Scientist: Which surface of the target, acylphosphatase, does this minibinder cover?

Colleague: Mainly two helices, with nearby loops and strand residues. All structures and outcomes here are computer predictions, not measurements.

Scientist: The target sequence is: MRDEGTRRVRVLVSGQVQGVFFRATCAHEAEDAGVSGWVRNRSDGRVEAVFEGRPPAVAHMVAWMRHGPPEARVDAVAVSEEPAVEEPAAEAAPGGRSPSRPGTRAASEPAAGAHGFVVLR

The binder starts as: SEYNIYIALIKIKGRPLLVLYVRHEGKSHEFETTPNIDLENFGEEEKKKVLKEVKRLLKEKLGIDASSLTLEDLKMVRRVKSGKIILFELTLIQ

In silico complex, binder last:
Amino acid sequence: MRDEGTRRVRVLVSGQVQGVFFRATCAHEAEDAGVSGWVRNRSDGRVEAVFEGRPPAVAHMVAWMRHGPPEARVDAVAVSEEPAVEEPAAEAAPGGRSPSRPGTRAASEPAAGAHGFVVLR
Amino acid sequence: SEYNIYIALIKIKGRPLLVLYVRHEGKSHEFETTPNIDLENFGEEEKKKVLKEVKRLLKEKLGIDASSLTLEDLKMVRRVKSGKIILFELTLIQ
């Protein structure tokens, strides 16, 4: 298994983590670190995120998630390594857009990668 | 064999944190420490402190002797203007 330039993780955070600006602050950190992926609130009260990018940038996000924004209290963090799905940037045609690659991700998850970082509901 | 070593220096709640992430033969390890490093005025003295701390963690936590590493091996791959985030990568071949 070779993912030398890309690391992907899924992170589940438990505690007093919803209603404390977790998602917005997470997105700011991800943009600063140059990490792609997404973050959402789960119905079970946890915050869930996927981070993909250069391994040290992803390590930064994992460490950040263990602490959270000032208003949060993080009680537990579960981290799962996943196979990287990001591909090398295609040389874009002027004015054109590449279509998404359907069917390579869970049906309900947004695409991670070159699309940057997305806050989900 | 080859070790891919990744370092994140970040400021969390006003304090510097060093995160060491190591990959070797499909296995990974992650450690944190709280170094006395000024991320906002990050210069060569701070970079020396980072290297020293990385060597200490590799030896103490993984038994890896990284005495051959130099400052040139510590490749900075990202630094934000606020000084909140500095990322390094390196490869150690044993």

How do they meet?

Colleague: The binder lays its sheet against the helices. Its Y6 and Y21 rest on target P55, its A8, I10 and I85 on H60, and its I12 on H67. Binder R78 hydrogen-bonds to the target backbone around D32. Each trial mutates the incumbent, the best design so far.

Scientist: What happens to binding in the K84R variant?

Colleague: It likely goes up, so K84R is carried forward. The lysine, in a binder loop, has no lasting contact, whereas arginine forms salt bridges with target E29 and D32, perhaps because its broad guanidinium group can span both. Binder R23 also gains a hydrogen bond to the backbone of target T6.

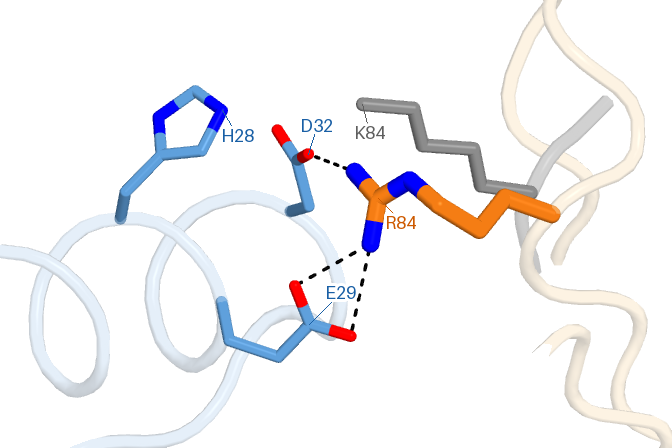
K84R beside target H28, E29 and D32, with the old side chain gray, the new one orange and target residues blue. Here and below, any dashes link polar atoms that lie close in one sampled model; some don't hold up in repeat predictions, and the text doesn't count them.

Scientist: Could Y6M, K13N, Y21E and E32V together boost affinity?

Colleague: No, they likely reduce it sharply, leaving no reliable pose. They remove the tyrosines lying on target P55 and binder E32's salt bridge to target R66, while K13 only grazes target H67 and G68. No single mutation can be blamed.

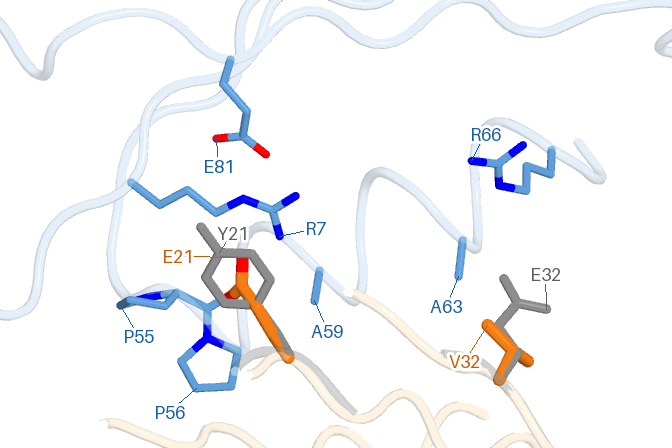
Y21E and E32V, overlaid on the incumbent's pose, near target R7, P55 and R66.

Scientist: If the binder carried I12Q, would it bind more strongly?

Colleague: No, it is predicted to weaken greatly, and its placement becomes uncertain. I12, on the first strand, packs against target H67. A polar amide is probably a poor substitute for branched hydrocarbon against that ring.

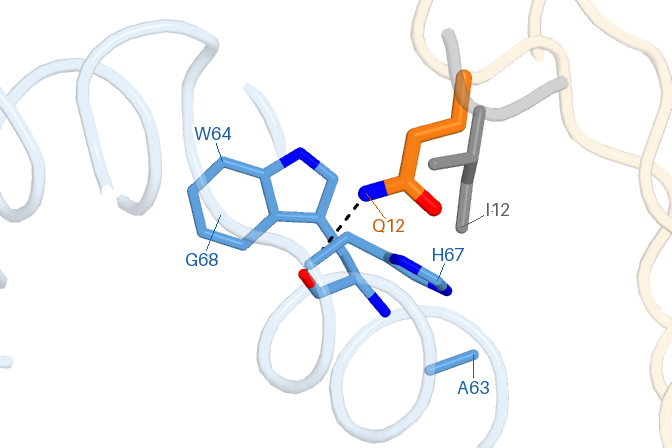
I12Q near target A63, W64 and H67.

Scientist: What is your best estimate for I7L, A8E, Y21W and E32Q: stronger, weaker or unchanged?

Colleague: Much weaker, by this estimate, with no dependable pose. I7 only brushes target P56, but A8 sits against H60, Y21 against R7 and P55, and E32 pairs with R66. Added bulk or the lost salt bridge could be responsible.

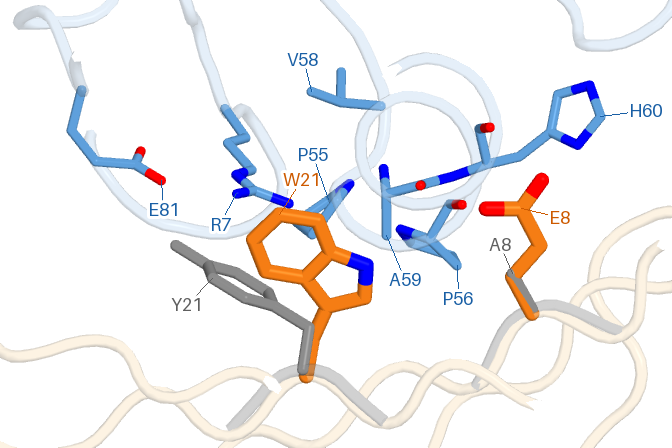
Y21W and A8E, overlaid on the incumbent's pose, near target R7, P55 and H60.

Scientist: What happens with I12Q, R84E, I85W and E89A?

Colleague: Binding likely falls steeply, and no convincing complex forms. I12Q does that alone, so the others are hard to judge. R84E puts an acid beside target E29 and D32, I85W adds bulk by H60, and E89A removes a salt bridge to R54.

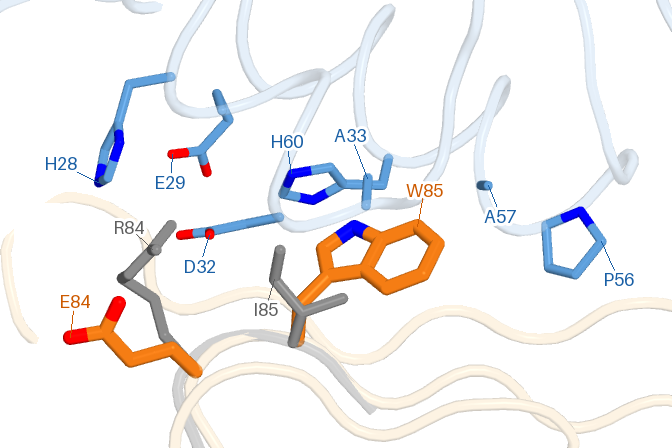
I85W and R84E, overlaid on the incumbent's pose, near target E29, D32 and H60.

Scientist: Could K13Y, E30V, E32K and E89A improve binding?

Colleague: No, a large loss is predicted, with the pose unresolved. Besides changing the peripheral K13, this strips out the glutamates that pair with target R7, R66 and R54. Losing so much charge complementarity is a plausible cause.

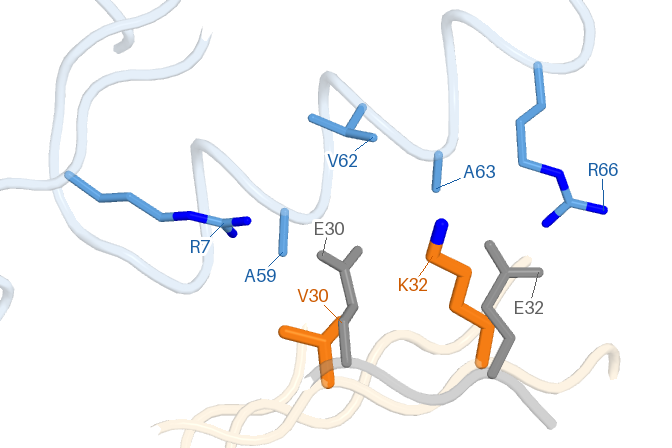
E32K and E30V near target R7, V62 and R66.

Scientist: If the binder carried just E30L, would binding get stronger?

Colleague: No, it would likely be far weaker, with no trustworthy pose. E30, on the third strand, forms a salt bridge with target R7. Leucine is similar in size but uncharged, which suggests that the carboxylate is what counts.

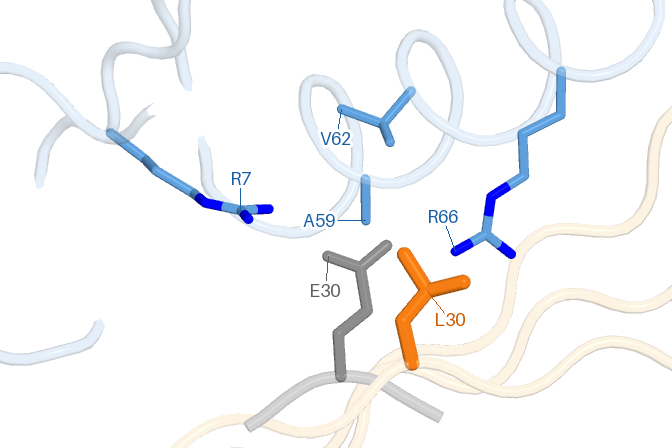
E30L near target R7, A59 and V62.

Scientist: How would you estimate L17V, R23K, V80T and I85F together?

Colleague: They weaken predicted binding severely, and the binder finds no clear position. In the incumbent, L17 skims target A63, R23 hydrogen-bonds to the D3 and T6 backbone, and V80 and I85 pack on D32. The swaps look mild, and those contacts don't single out a culprit.

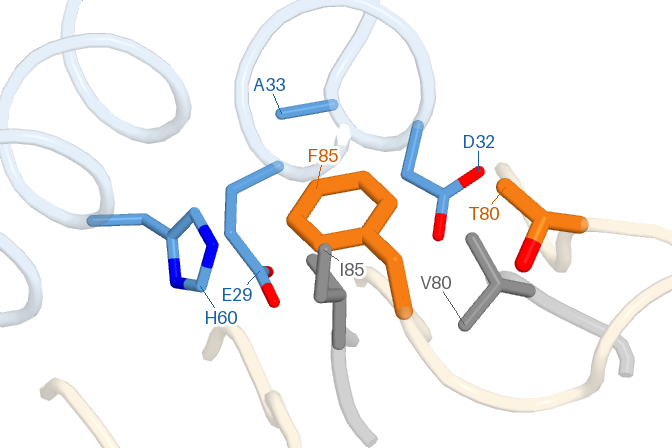
I85F and V80T near target D32, A33 and H60.

Scientist: What happens to binding in the S28N variant?

Colleague: It likely goes down. Serine and asparagine at this third-strand position both make only glancing contact with target E81, so the contacts don't explain the drop.

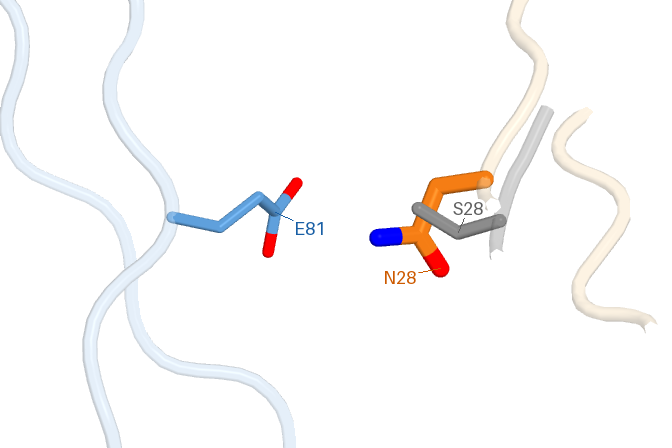
S28N beside target E81.

Scientist: Could Y6F, E30D, F88Q and E89Q raise affinity?

Colleague: No, they likely cut it heavily, leaving the pose in doubt. Y6 loses its hydroxyl by target P55 and P56, the acid facing R7 gets shorter, and the one facing R54 is neutralized. F88 hardly reaches target P56, though replacing it might disturb the binder's fold. These effects can't be separated.

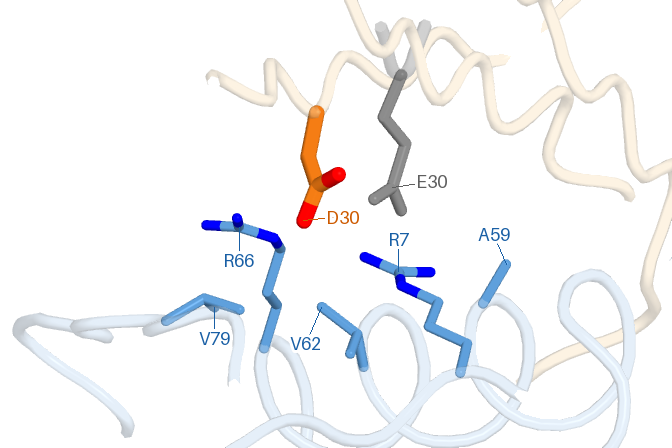
E30D near target R7, V62 and R66.

Scientist: If the binder carried L87E, would it hold more tightly?

Colleague: Yes, much more tightly in the prediction, and this becomes the incumbent. Leucine on the fifth strand packs against target P56 and A57. Glutamate keeps the P56 contact and adds a salt bridge to R54, the probable source of the gain.

The neighbors adjust too. Binder A8 trades target H60 for P56, I12 picks up W64, and V19 meets A59, while R23 loses its bond to T6 and V80 leaves D32.

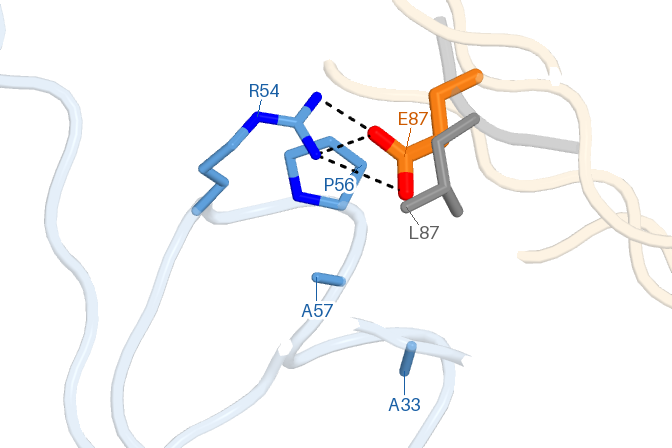
L87E near target R54, P56 and A57.

Scientist: Would you estimate that Y21Q strengthens, weakens or preserves binding?

Colleague: Weakens it greatly, by this estimate, and no credible pose remains. Y21, on the second strand, packs against target R7 and P55. A flat aromatic ring suits both arginine and proline, and glutamine presumably cannot supply that surface.

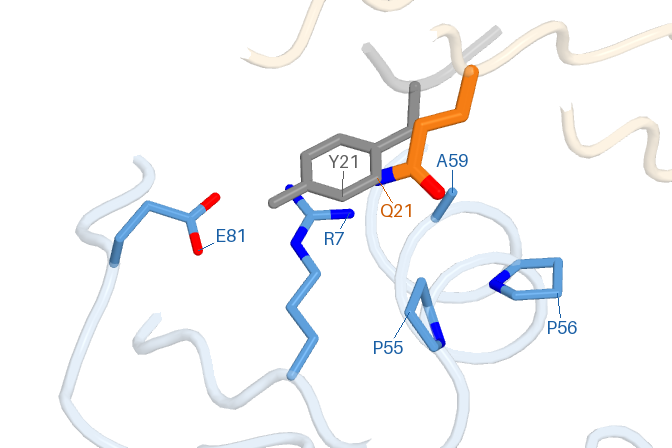
Y21Q near target R7, P55 and A59.

Scientist: What happens with N4K, I10L, Y21N and T91K?

Colleague: Binding likely drops a long way, although the binder still docks. K4 gains a salt bridge to target E4, L10 stays on H60, and K91 makes no lasting contact. N21, however, only grazes target R7 and P55. Given Y21Q, the missing ring is the main suspect.

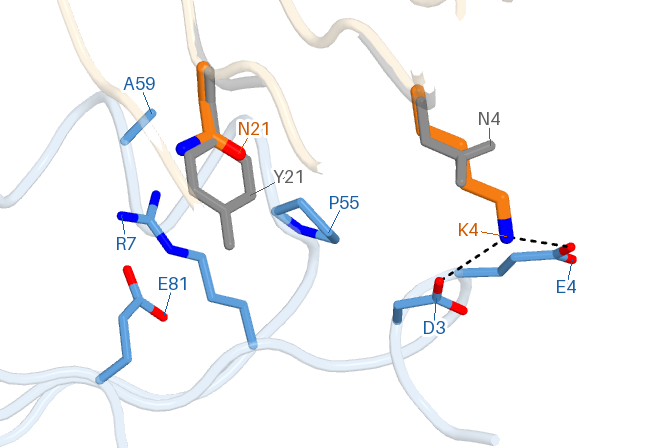
Y21N and N4K near target E4, R7 and P55.

Scientist: Could R78S boost binding?

Colleague: No, it likely reduces it. R78, on the fourth strand, hydrogen-bonds to the backbone of target D32 and A33, while serine merely brushes R54. Those bonds apparently outweigh any repulsion between the arginine and target R54.

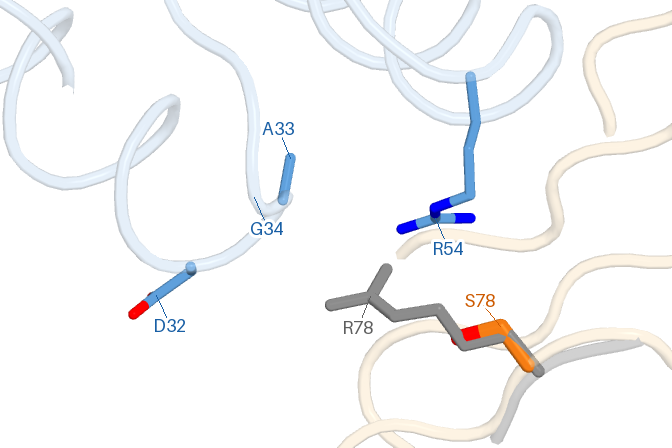
R78S near target D32, A33 and R54.

Scientist: If the binder carried Y6Q, I12A, Y21D and R78Y, would binding strengthen?

Colleague: No, it is expected to weaken drastically, with no settled pose. The rings on target P55 go, as do I12's packing on A63, W64 and H67 and R78's backbone bonds. Positions 12, 21 and 78 are each sensitive alone, so several losses probably combine.

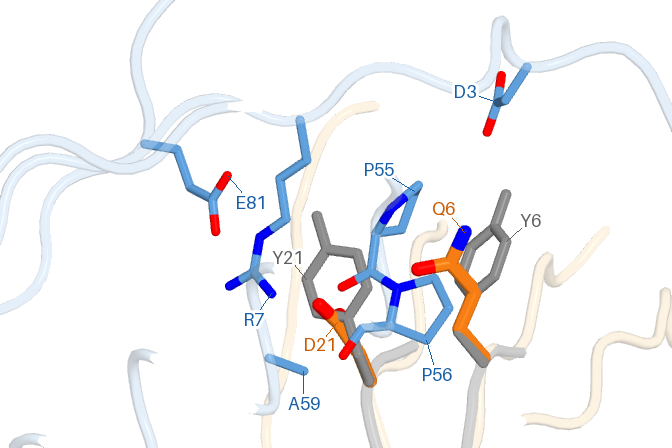
Y21D and Y6Q, overlaid on the incumbent's pose, near target R7, P55 and P56.

Scientist: What is your estimate for E32R?

Colleague: Weaker binding, by this estimate. In this incumbent, binder E32 only lightly touches target A63, R66 and H67. Arginine packs against R66 but brings like charges together, a plausible penalty. Binder E30 also loses its packing on target V62.

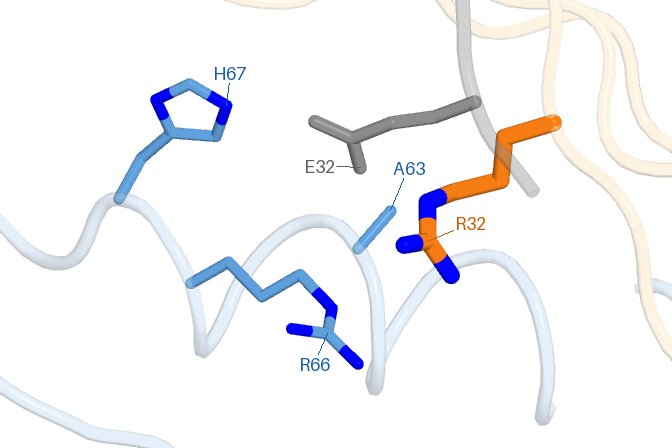
E32R near target A63, R66 and H67.

Scientist: What happens with Y6L, R23N, I85M and E87D?

Colleague: Binding likely plunges, and the binder's placement is unclear. Y6 loses its ring by target P55, and the side chains lying on D3 and on D32 and H60 are replaced. Aspartate 87 may be too short to reach target R54, but that change isn't isolated.

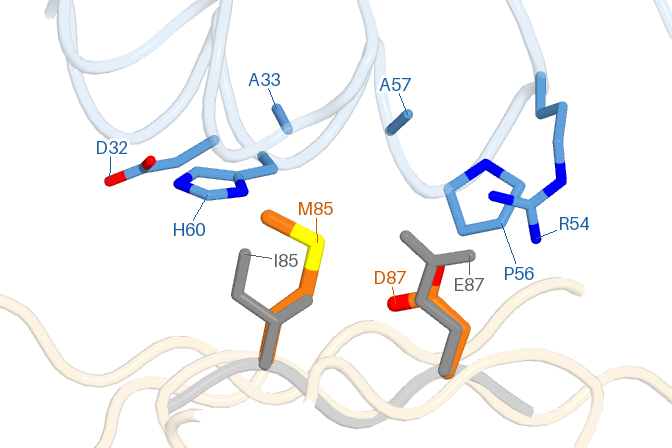
I85M and E87D, overlaid on the incumbent's pose, near target D32, R54 and H60.

Scientist: Could I10P, K52E, V80S and I85T improve affinity?

Colleague: Yes, they likely do, and all four pass into the incumbent. P10 and T85 keep the packing on target H60, though T85 gives up D32. S80 hydrogen-bonds to D32, where valine had no stable contact, and binder S82 now bonds to it too. Binder A8 regains target H60, and K13 settles on H67. Position 52, in the binder's helix, stays out of contact. Hydroxyls around the aspartate offer a sensible explanation, but the credit belongs to the set.

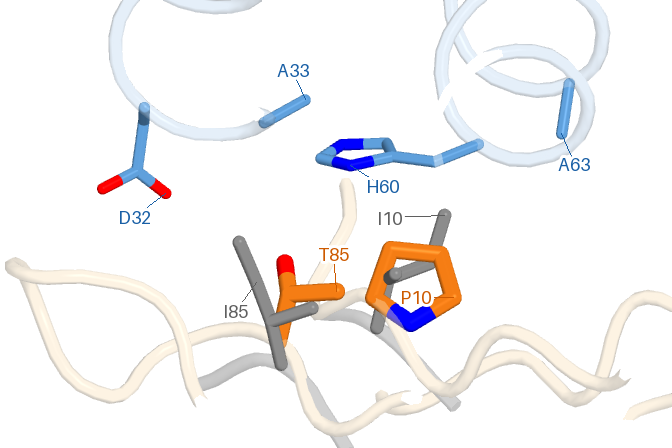
I85T and I10P near target D32, A33 and H60.

Scientist: If the binder carried A8R, E32F, S82F and E87M, would binding get stronger?

Colleague: No, it would likely stay about the same, so the incumbent stands. The pose shifts. R8 hydrogen-bonds to target H60 and the A33 backbone, though it sits near the like-charged R54. F32 packs on target A63 and R66, and F82 on H28, E31 and D32. Against that, M87 loses the R54 salt bridge, and binder Y6 and Y21 slip off target P55 and R7, respectively. Gains and losses seem to cancel.

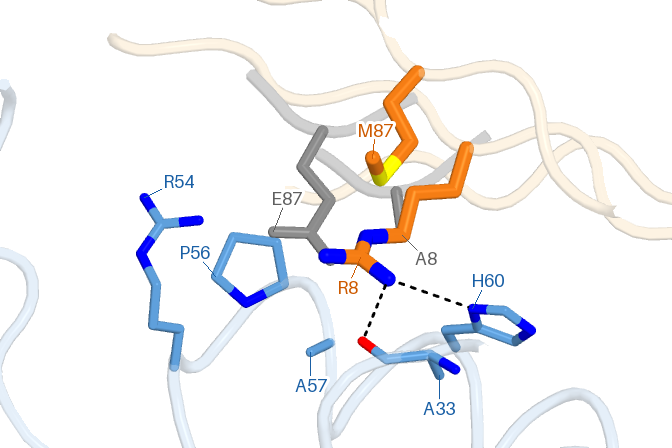
A8R and E87M near target A33, R54 and H60.

Scientist: Which design comes out best overall?

Colleague: The one carrying K84R, L87E, I10P, K52E, V80S and I85T. It has a confidently modelled interface and is predicted to bind far better than the start.

Its sequence is: SEYNIYIALPKIKGRPLLVLYVRHEGKSHEFETTPNIDLENFGEEEKKKVLEEVKRLLKEKLGIDASSLTLEDLKMVRRSKSGRTIEFELTLIQ

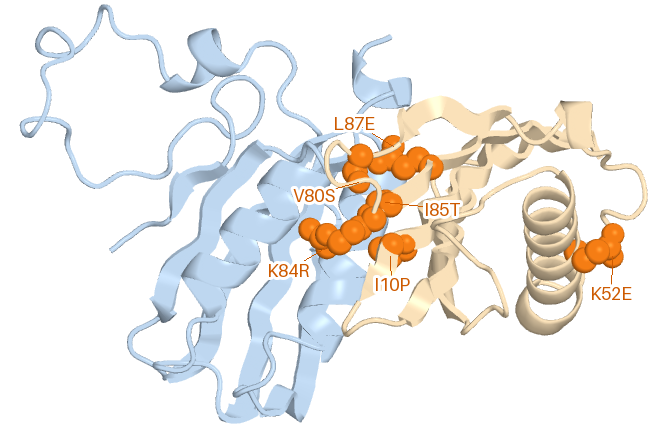
The final complex, with the target pale blue, the binder pale orange and side chains that differ from the start as orange spheres.

Scientist: So what does this target want from a binder?

Colleague: The predictions favor nonpolar packing flanked by matched charges. The packing comes from binder Y21 on target R7 and P55, and from I12 on A63, W64 and H67. Y6 on the target's prolines and compact residues at binder 8, 10 and 85 around H60 complete it, although those are only varied in groups.

For charges, they favor glutamate at binder 30 and 87, facing target R7 and R54, and arginine at 84, facing E29 and D32. Arginine at 78 serves the target backbone, and serines at 80 and 82 appear to suit D32.

They argue against glutamine at binder 12 or 21, leucine at 30, serine at 78, arginine at 32 beside target R66 and, for unclear reasons, asparagine at 28. New contacts at the rim seem unlikely to make up for losing a central one such as Y21.